# Mutating an antibody against a Streptomyces helix-turn-helix protein

The target is a helix-turn-helix domain-containing protein from Streptomyces, possibly a single domain of it: MHDRDPQQARRAARPSPPTPAETLGRRIAALRGEARLSQEKVFLEADIPRATYQRIEMGRADVRYSQLIRIAAVLRCHVRDLLP

The starting binder is an antibody Fv: VH: QVQLQQSDAELVKPGASVKISCKASGYNFTEDVLHWVKQKPEQGLEWIGYIIAFDGKTKYNEKFKGKATLTADKSSSTAYMQLNSLTSEDSAVYFCKMHLDDYWGQGTTLTVSS VL: DIVMTQSQKFMSTSLGNRVSVTCKASQNVENSLAWFQQKPGQSPKTLIYSTSTRHSGVPDRFTGSGSGTDFTLTINNVQSEDLAEYFCQQDDLSPNTFGGGTKLEIK

Predicted complex (target, then binder):
Amino acid sequence: MHDRDPQQARRAARPSPPTPAETLGRRIAALRGEARLSQEKVFLEADIPRATYQRIEMGRADVRYSQLIRIAAVLRCHVRDLLP
Amino acid sequence: QVQLQQSDAELVKPGASVKISCKASGYNFTEDVLHWVKQKPEQGLEWIGYIIAFDGKTKYNEKFKGKATLTADKSSSTAYMQLNSLTSEDSAVYFCKMHLDDYWGQGTTLTVSS
Amino acid sequence: DIVMTQSQKFMSTSLGNRVSVTCKASQNVENSLAWFQQKPGQSPKTLIYSTSTRHSGVPDRFTGSGSGTDFTLTINNVQSEDLAEYFCQQDDLSPNTFGGGTKLEIK
């Protein structure tokens, strides 16, 4: 019986530890949520293409340091607060 | 102690250019966004644009494109704003400001007079 | 451009009173609204950002409220050092634009 709800299914499969890029993306998303900003607001203000920004939050893109500075500015944090 | 120190007041003739400086100390100049703001005595504040000293990326208020040019020198921790083709409408106090924290320069008064 | 309107250019109050400075945007700016204080002869100082978040070191007698197009800075228990001009600013859309300011006088 593999009829577990989605939450139980996640507990049954132990995920690998997040990569550094995934950790960065999750931290950006968390800070964005605290600031009550949409992804669109952030990528427009940070001057980052939509698809690139979405991959950054998913941990699937190389991020330039200047892009991190711009994201941090929109989130009103220091760039070092984004880095592990 | 963080400080943004701007260059001294300027009195210039119409048609000239001027370059206003903003020197940062006690702060990591290259890891933040630096804004420039114009204030006229009888009017409010106007955002001119920003520069990121790390790579020189700028963004301008369209109203100031061609009027203002923003640059930065990482080695001296100094940002610059050049204003071209000056007219009396450019007479104002100009501020630099770091995006985070409340760090403002003291202002630079520009008077354009014939 | 988004026009920010502060309809009262001058306001007068007494020590200890509550005063409210209003700001109206020409279109929805969500919660992307900041308030600045500028005392005579000084540079501006950030009071509030994101509508209601006080900047570090700002006394809690300063509060911000509103959303969308209508915003208010409330100063409770007005002190003599609150003599200043107050500006709103939207940073929802470029170019970031400021209100014309409201000068608070304390009699």

The site includes a helical surface around Y65, S66, I69, R70 and A73, a loop carrying R76, C77 and H78, and a charge-rich stretch from A35 to D47. Target residues have no prefix. Antibody residues carry H: (heavy) or L: (light) and are numbered sequentially along each chain.

All structures and outcomes here are computed predictions, so real binding may differ. Each mutant is made from the best design so far, called the reference, and its mutations are kept only if it comes out ahead.

## D to E at position H:32, N to E at position L:31

H:D32 only grazes I69, and L:N31 brushes A35 and R36. What happens when both become longer glutamates?

Predicted affinity falls. The mutant cannot be placed reliably on the target, so no contacts explain the loss.

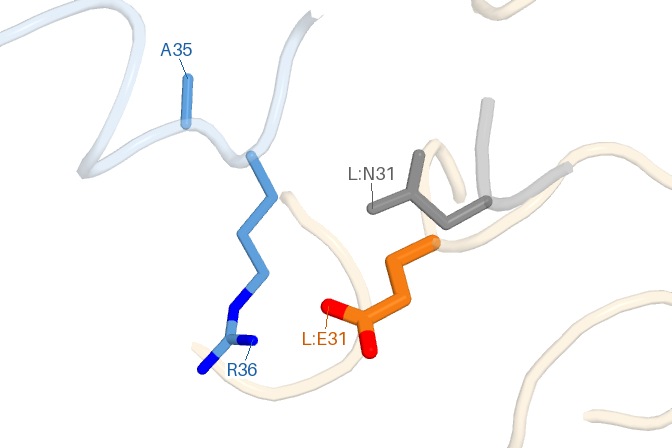
N to E at position L:31 near A35 and R36, with the old side chain gray, the new one orange and target residues blue. Dashes in these pictures mark polar contacts in a single prediction; the discussion ignores those that don't recur across predictions.

## E to L at position H:31, L to R at position H:100

H:E31 hydrogen-bonds to Y65 and rests against Y65 and V79, while H:L100 lies against R76, C77 and H78. Can the first give up a charge and the second gain one?

This mutant is a poorer predicted binder, with an uncertain pose. Leucine cannot make the Y65 hydrogen bond, and arginine might repel R76; either could be responsible.

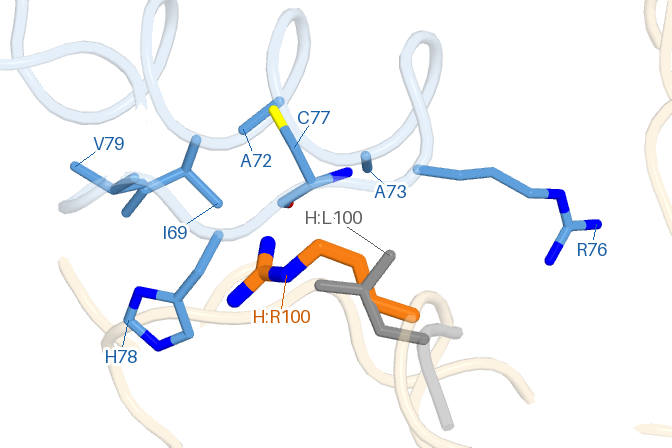
L to R at position H:100, with R76, C77, H78 and their neighbors.

## F to L at position H:54, D to N at position H:55

In CDR-H2, H:F54 covers Y65, S66 and I69, and H:D55 hydrogen-bonds to S66. How do a smaller hydrophobe and a neutral amide fare?

They come out behind in the prediction. No dependable pose emerges, leaving open whether the missing ring or the missing charge matters.

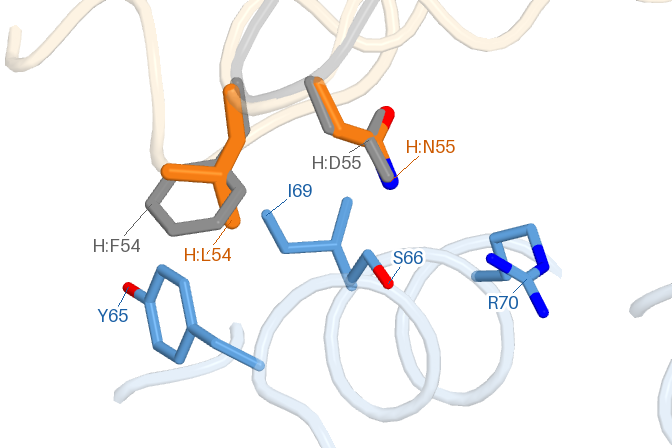
F to L at position H:54 and D to N at position H:55, beside Y65, S66, I69 and R70.

## E to Q at position H:31, S to T at position L:94

H:E31 bonds to Y65 and touches V79, whereas L:S94 scarcely reaches E45. Do these conservative mutations matter?

The pair is predicted to be harmless but no improvement. H:Q31 loses V79 yet keeps the Y65 hydrogen bond, suggesting that this bond needs no charge. L:T94 remains marginal to E45.

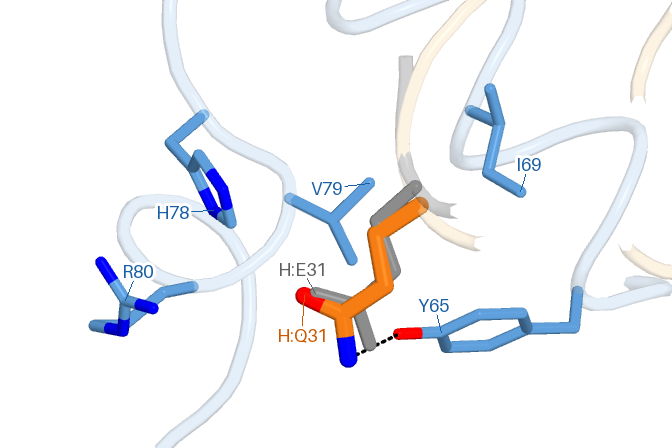
E to Q at position H:31, with Y65, H78 and V79.

## Y to R at position H:27, D to H at position H:55

H:Y27 skims H78, and H:D55 bonds to S66. What do arginine and histidine do here?

Predicted affinity falls sharply, and the binding geometry is unresolved. Histidine may fit poorly beside S66, or CDR-H1 may need its tyrosine to hold its shape.

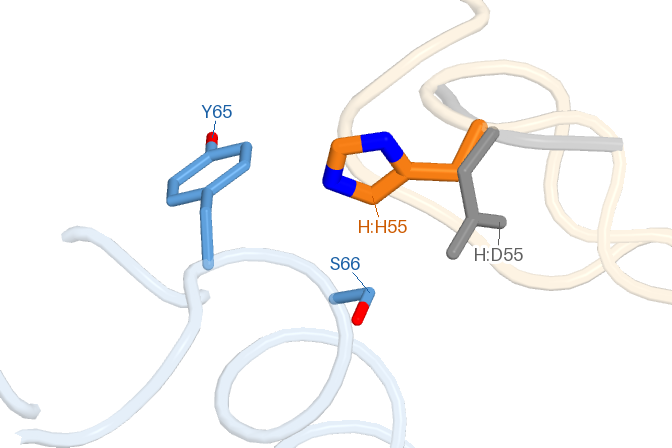
D to H at position H:55, near Y65 and S66.

## F to Y at position H:54, L to H at position H:100

H:F54 sits on Y65, S66 and I69, and H:L100 on the R76 loop. Is more polarity welcome at both?

The mutant is predicted to bind worse and has no trustworthy pose. Histidine may suit the loop less well than leucine, although the two effects cannot be separated.

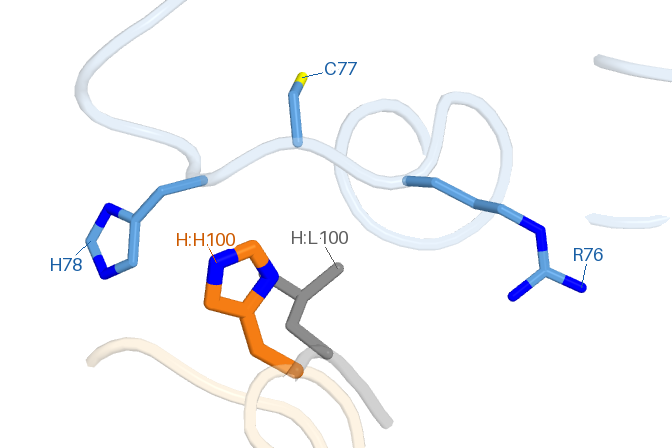
L to H at position H:100, beside R76, C77 and H78.

## F to Y at position H:54, Y to Q at position L:49

H:F54, over Y65, S66 and I69, again gains a hydroxyl, while framework residue L:Y49, against R76, loses its ring. How does this pairing compare?

It comes out ahead in the prediction and becomes the reference. H:Y54 and L:Q49 touch the same residues as their predecessors, so contacts do not explain the gain. The result does make H:H100 the likelier liability in the previous mutant.

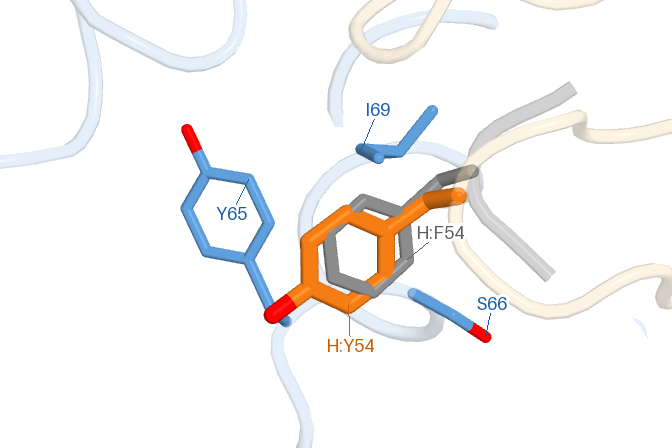
F to Y at position H:54, with Y65, S66 and I69.

## Y to D at position H:50, Y to T at position H:54

H:Y50 lightly touches D47 and R70, and H:Y54 covers Y65, S66 and I69. What follows from removing both rings?

Predicted affinity holds about level, and the reference stays. H:T54 keeps only glancing contacts, but H:D50 forms a salt bridge with R70 and H:E31 gains a hydrogen bond to H78. New polar contacts may offset the lost packing.

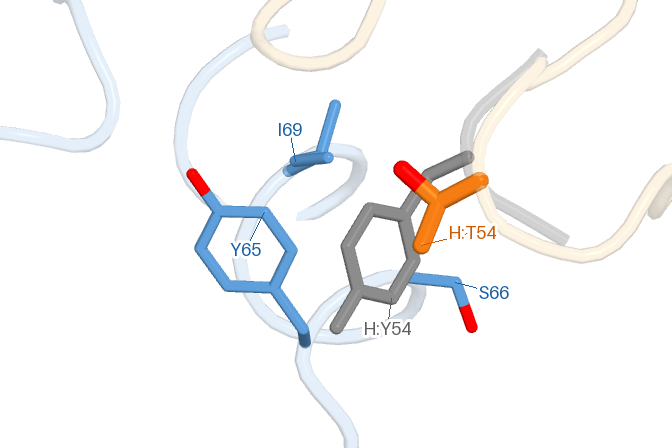
Y to T at position H:54, with Y65, S66 and I69.

## E to Y at position L:30, Q to E at position L:49

L:E30 brushes R36, and L:Q49 leans on R76. What comes of removing an acid near one arginine and adding one near another?

The result is a far poorer predicted binder. Without a reliable pose the cause is unclear, but an opposite charge near R76 evidently guarantees nothing.

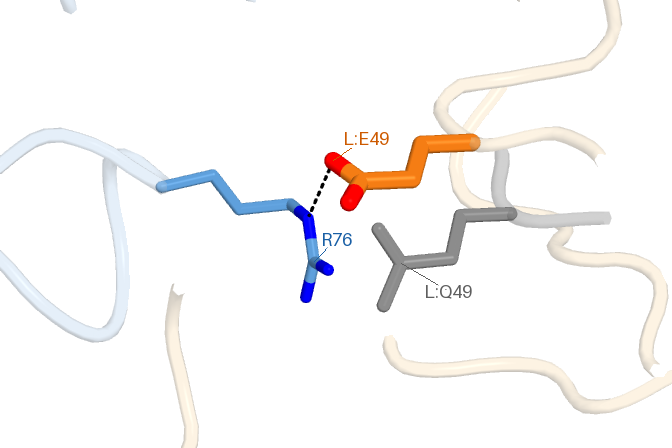
Q to E at position L:49, beside R76.

## I to L at position H:52, Y to F at position H:54

H:I52 contacts I69 and R70, and H:Y54 spans Y65, S66 and I69. Do the branching and the hydroxyl count?

The prediction is essentially a tie, so neither mutation is kept. Both residues retain their partners, and H:L52 adds S66. This surface seems to tolerate similar hydrophobic shapes.

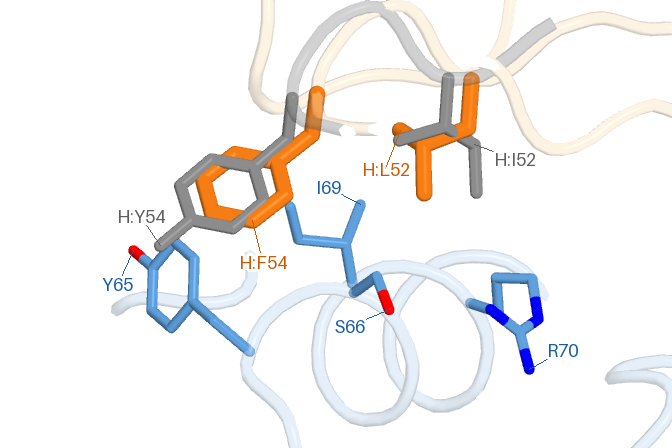
I to L at position H:52 and Y to F at position H:54, with Y65, S66, I69 and R70.

## D to E at position L:91, D to F at position L:92

In CDR-L3, L:D91 forms a salt bridge with R76, and L:D92 with K41. What if the first lengthens and the second turns aromatic?

Predicted affinity rises, and both mutations enter the reference. L:E91 keeps the R76 bridge and adds a backbone hydrogen bond to K41. L:F92 retains its own backbone bond to K41 and trades the salt bridge for packing, while H:H99 gains contacts with R76. Longer reach, burial of the lysine's hydrocarbon stem, or both may contribute.

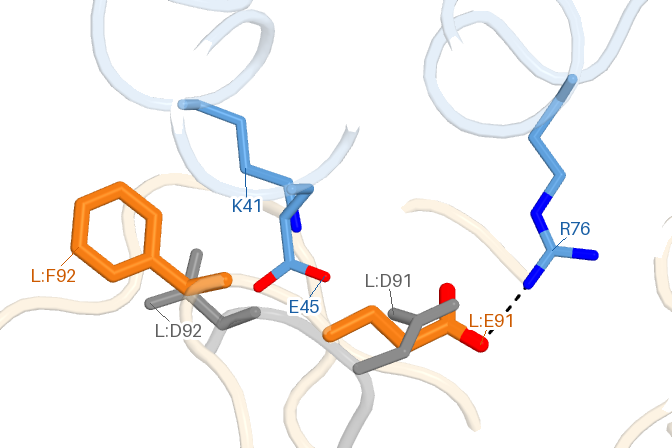
D to E at position L:91 and D to F at position L:92, with K41, E45 and R76.

## D to P at position H:55, S to R at position L:32

H:D55 bonds to S66, and L:S32 now just grazes L37 and K41. How are proline and arginine received?

This mutant comes out far behind in the prediction. H:P55 loses the S66 bond, H:Y54 leaves I69, and H:E31 lets go of Y65. L:R32 bonds to the V74 backbone but brings positive charge close to K41. Both heavy-chain disruption and repulsion are plausible causes.

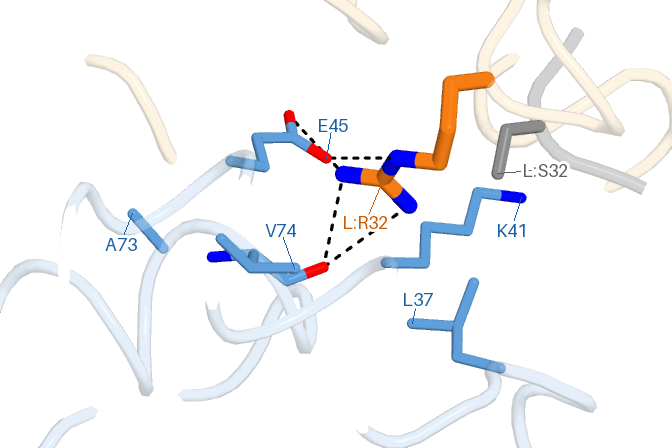
S to R at position L:32, with L37, K41, E45 and V74.

## D to S at position H:55, L to T at position H:100

H:D55 bonds to S66, and H:L100 lies along R76, C77 and H78. Can small hydroxyl-bearing residues stand in?

Together they are predicted to be very harmful. The pose is uncertain, but both may be too short to preserve those contacts.

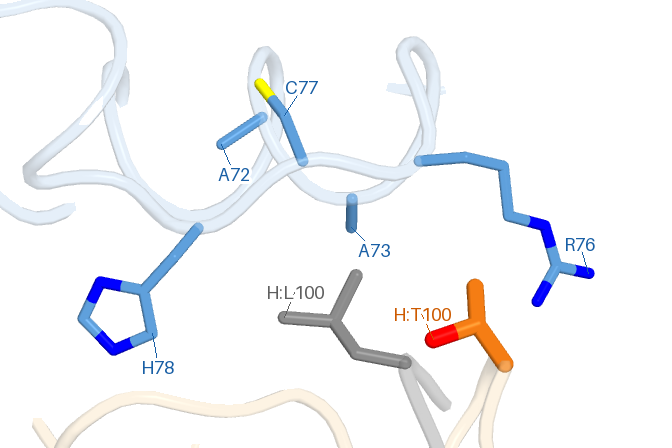
L to T at position H:100, overlaid on the reference pose near R76, C77 and H78.

## L to G at position H:100, F to L at position L:92

H:L100 meets the R76 loop, and L:F92 rests on K41. What does trimming both do?

Predicted affinity drops steeply, with no well-defined pose. Glycine removes the side chain and loosens the backbone, a plausible cost, though losing the L:92 ring may add to it.

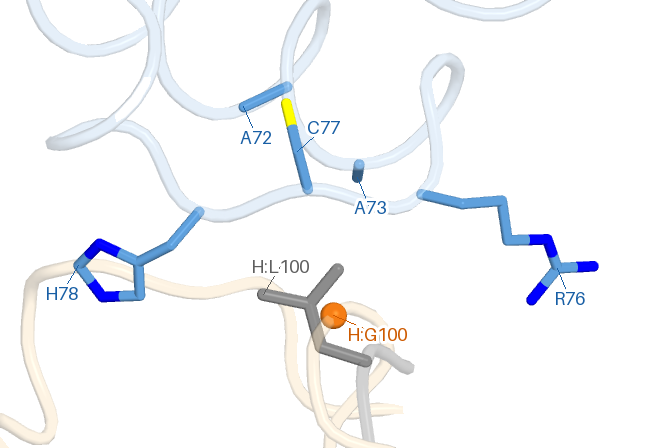
L to G at position H:100, near A73, R76, C77 and H78.

## E to Q at position L:30, S to V at position L:94

L:E30 loosely borders R36, L37, S38 and K41, and the L:S94 backbone now bonds to E45. Does lower polarity suit this edge?

The mutant is predicted to bind worse. L:Q30 settles against K41, but L:V94 makes no lasting contact. Losing the E45 bond, or the acid near basic residues, may outweigh the added packing.

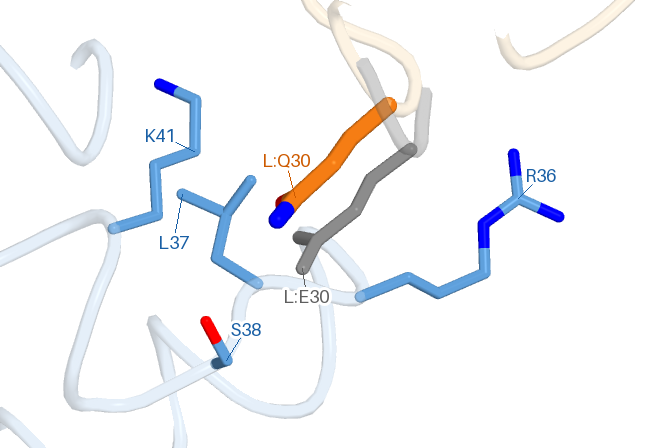
E to Q at position L:30, with R36, L37, S38 and K41.

## Q to Y at position L:49, L to P at position L:93

L:Q49 leans on R76, while L:L93 touches L44 and bonds to E45 through its backbone. What do the original tyrosine and a new proline bring?

They give a better predicted binder, which becomes the reference. L:Y49 lies against R76, and L:P93 only skims K41 and E45. Elsewhere, H:K59 and L:E30 gain bonds to the backbones of E45 and S38 respectively, while the H:D55 bond to S66 and the L:E91 bond to K41 disappear. Proline may stiffen CDR-L3 favorably, but its effect is not isolated.

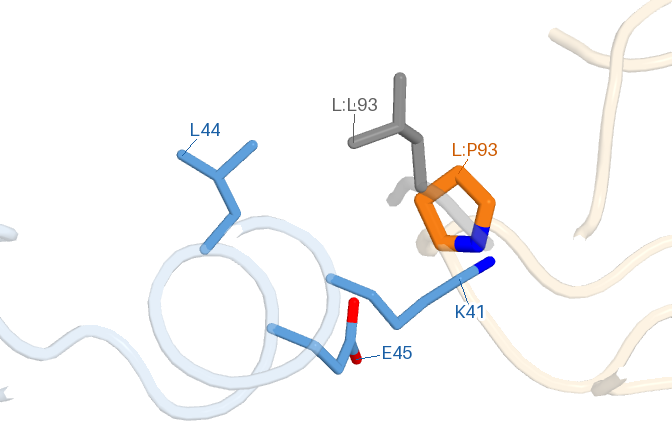
L to P at position L:93, with K41, L44 and E45.

## E to D at position L:30, F to N at position L:92

L:E30 bonds to S38, and L:F92 now lies against E45, A73 and V74. How do smaller, polar replacements compare?

Predicted binding is about unchanged, and the reference stands. L:D30 exchanges S38 for contact with L37 and a K41 salt bridge. L:N92 loses A73 and V74 but bonds to the K41 backbone, and H:K59 pairs with D47. The gains and losses apparently balance.

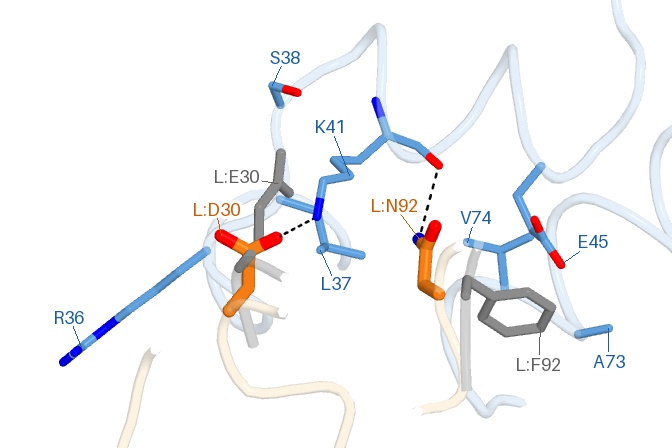
E to D at position L:30 and F to N at position L:92, with L37, S38, K41, E45, A73 and V74.

## H to F at position H:99, N to D at position L:31

H:H99 nestles against A73 and R76 and hydrogen-bonds to the A73 backbone, as L:N31 does to that of A35. Is similar shape enough?

The mutant is predicted to bind far worse. H:F99 keeps the packing but cannot bond to A73, and L:D31 swaps A35 for an R36 salt bridge. Bonds to the E45 and S38 backbones also vanish. New charge pairs seemingly cannot repay these lost hydrogen bonds.

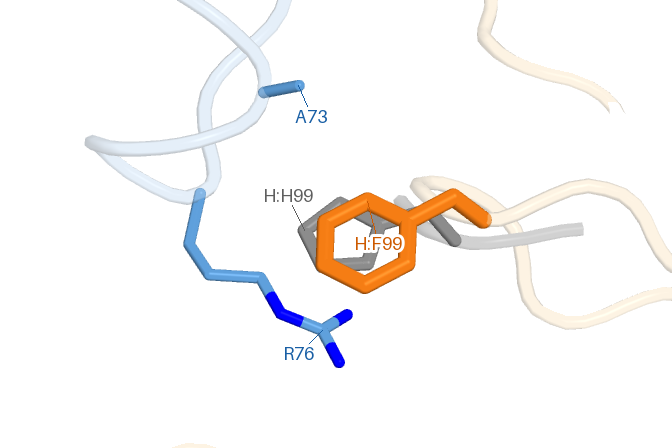
H to F at position H:99, beside A73 and R76.

## The final design and what the target favors

The best design overall is the last reference: VH: QVQLQQSDAELVKPGASVKISCKASGYNFTEDVLHWVKQKPEQGLEWIGYIIAYDGKTKYNEKFKGKATLTADKSSSTAYMQLNSLTSEDSAVYFCKMHLDDYWGQGTTLTVSS VL: DIVMTQSQKFMSTSLGNRVSVTCKASQNVENSLAWFQQKPGQSPKTLIYSTSTRHSGVPDRFTGSGSGTDFTLTINNVQSEDLAEYFCQQEFPSPNTFGGGTKLEIK

It carries F to Y at position H:54, D to E at position L:91, D to F at position L:92 and L to P at position L:93, with L:49 back to tyrosine. It is a far better predicted binder than the start, with a confidently modelled interface.

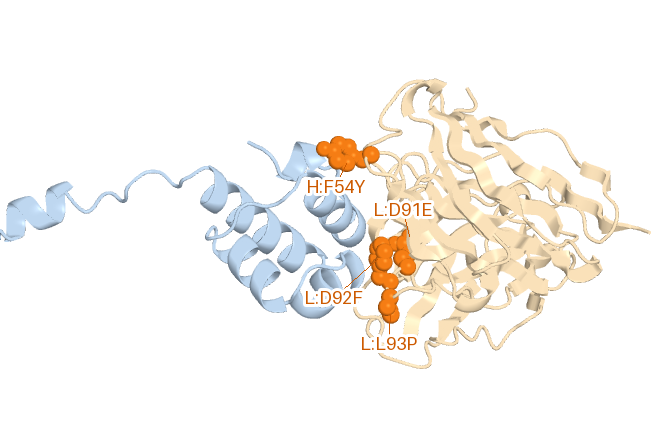
The final complex, with the target pale blue, the binder pale orange and side chains that differ from the start as orange spheres.

On the Y65 to R70 surface, the predictions favor a hydrogen-bonding residue at H:31, an aliphatic one at H:52 and an aromatic at H:54, though threonine there is tolerated alongside H:D50. Around A73 and R76, they favor a hydrogen-bonding histidine at H:99, leucine at H:100, and acids at L:91 and H:102 to pair with the arginine. Along A35 to D47, the favored design combines polar contacts from L:E30, L:N31, L:S94, H:K57 and H:K59 with packing from L:F92, next to L:P93.

The predictions argue against placing positive charge beside K41, giving up bonds to the target backbone, and replacing H:D55 or H:L100. Every mutant altered at either position falls behind, although each also carries a second mutation that may share the blame.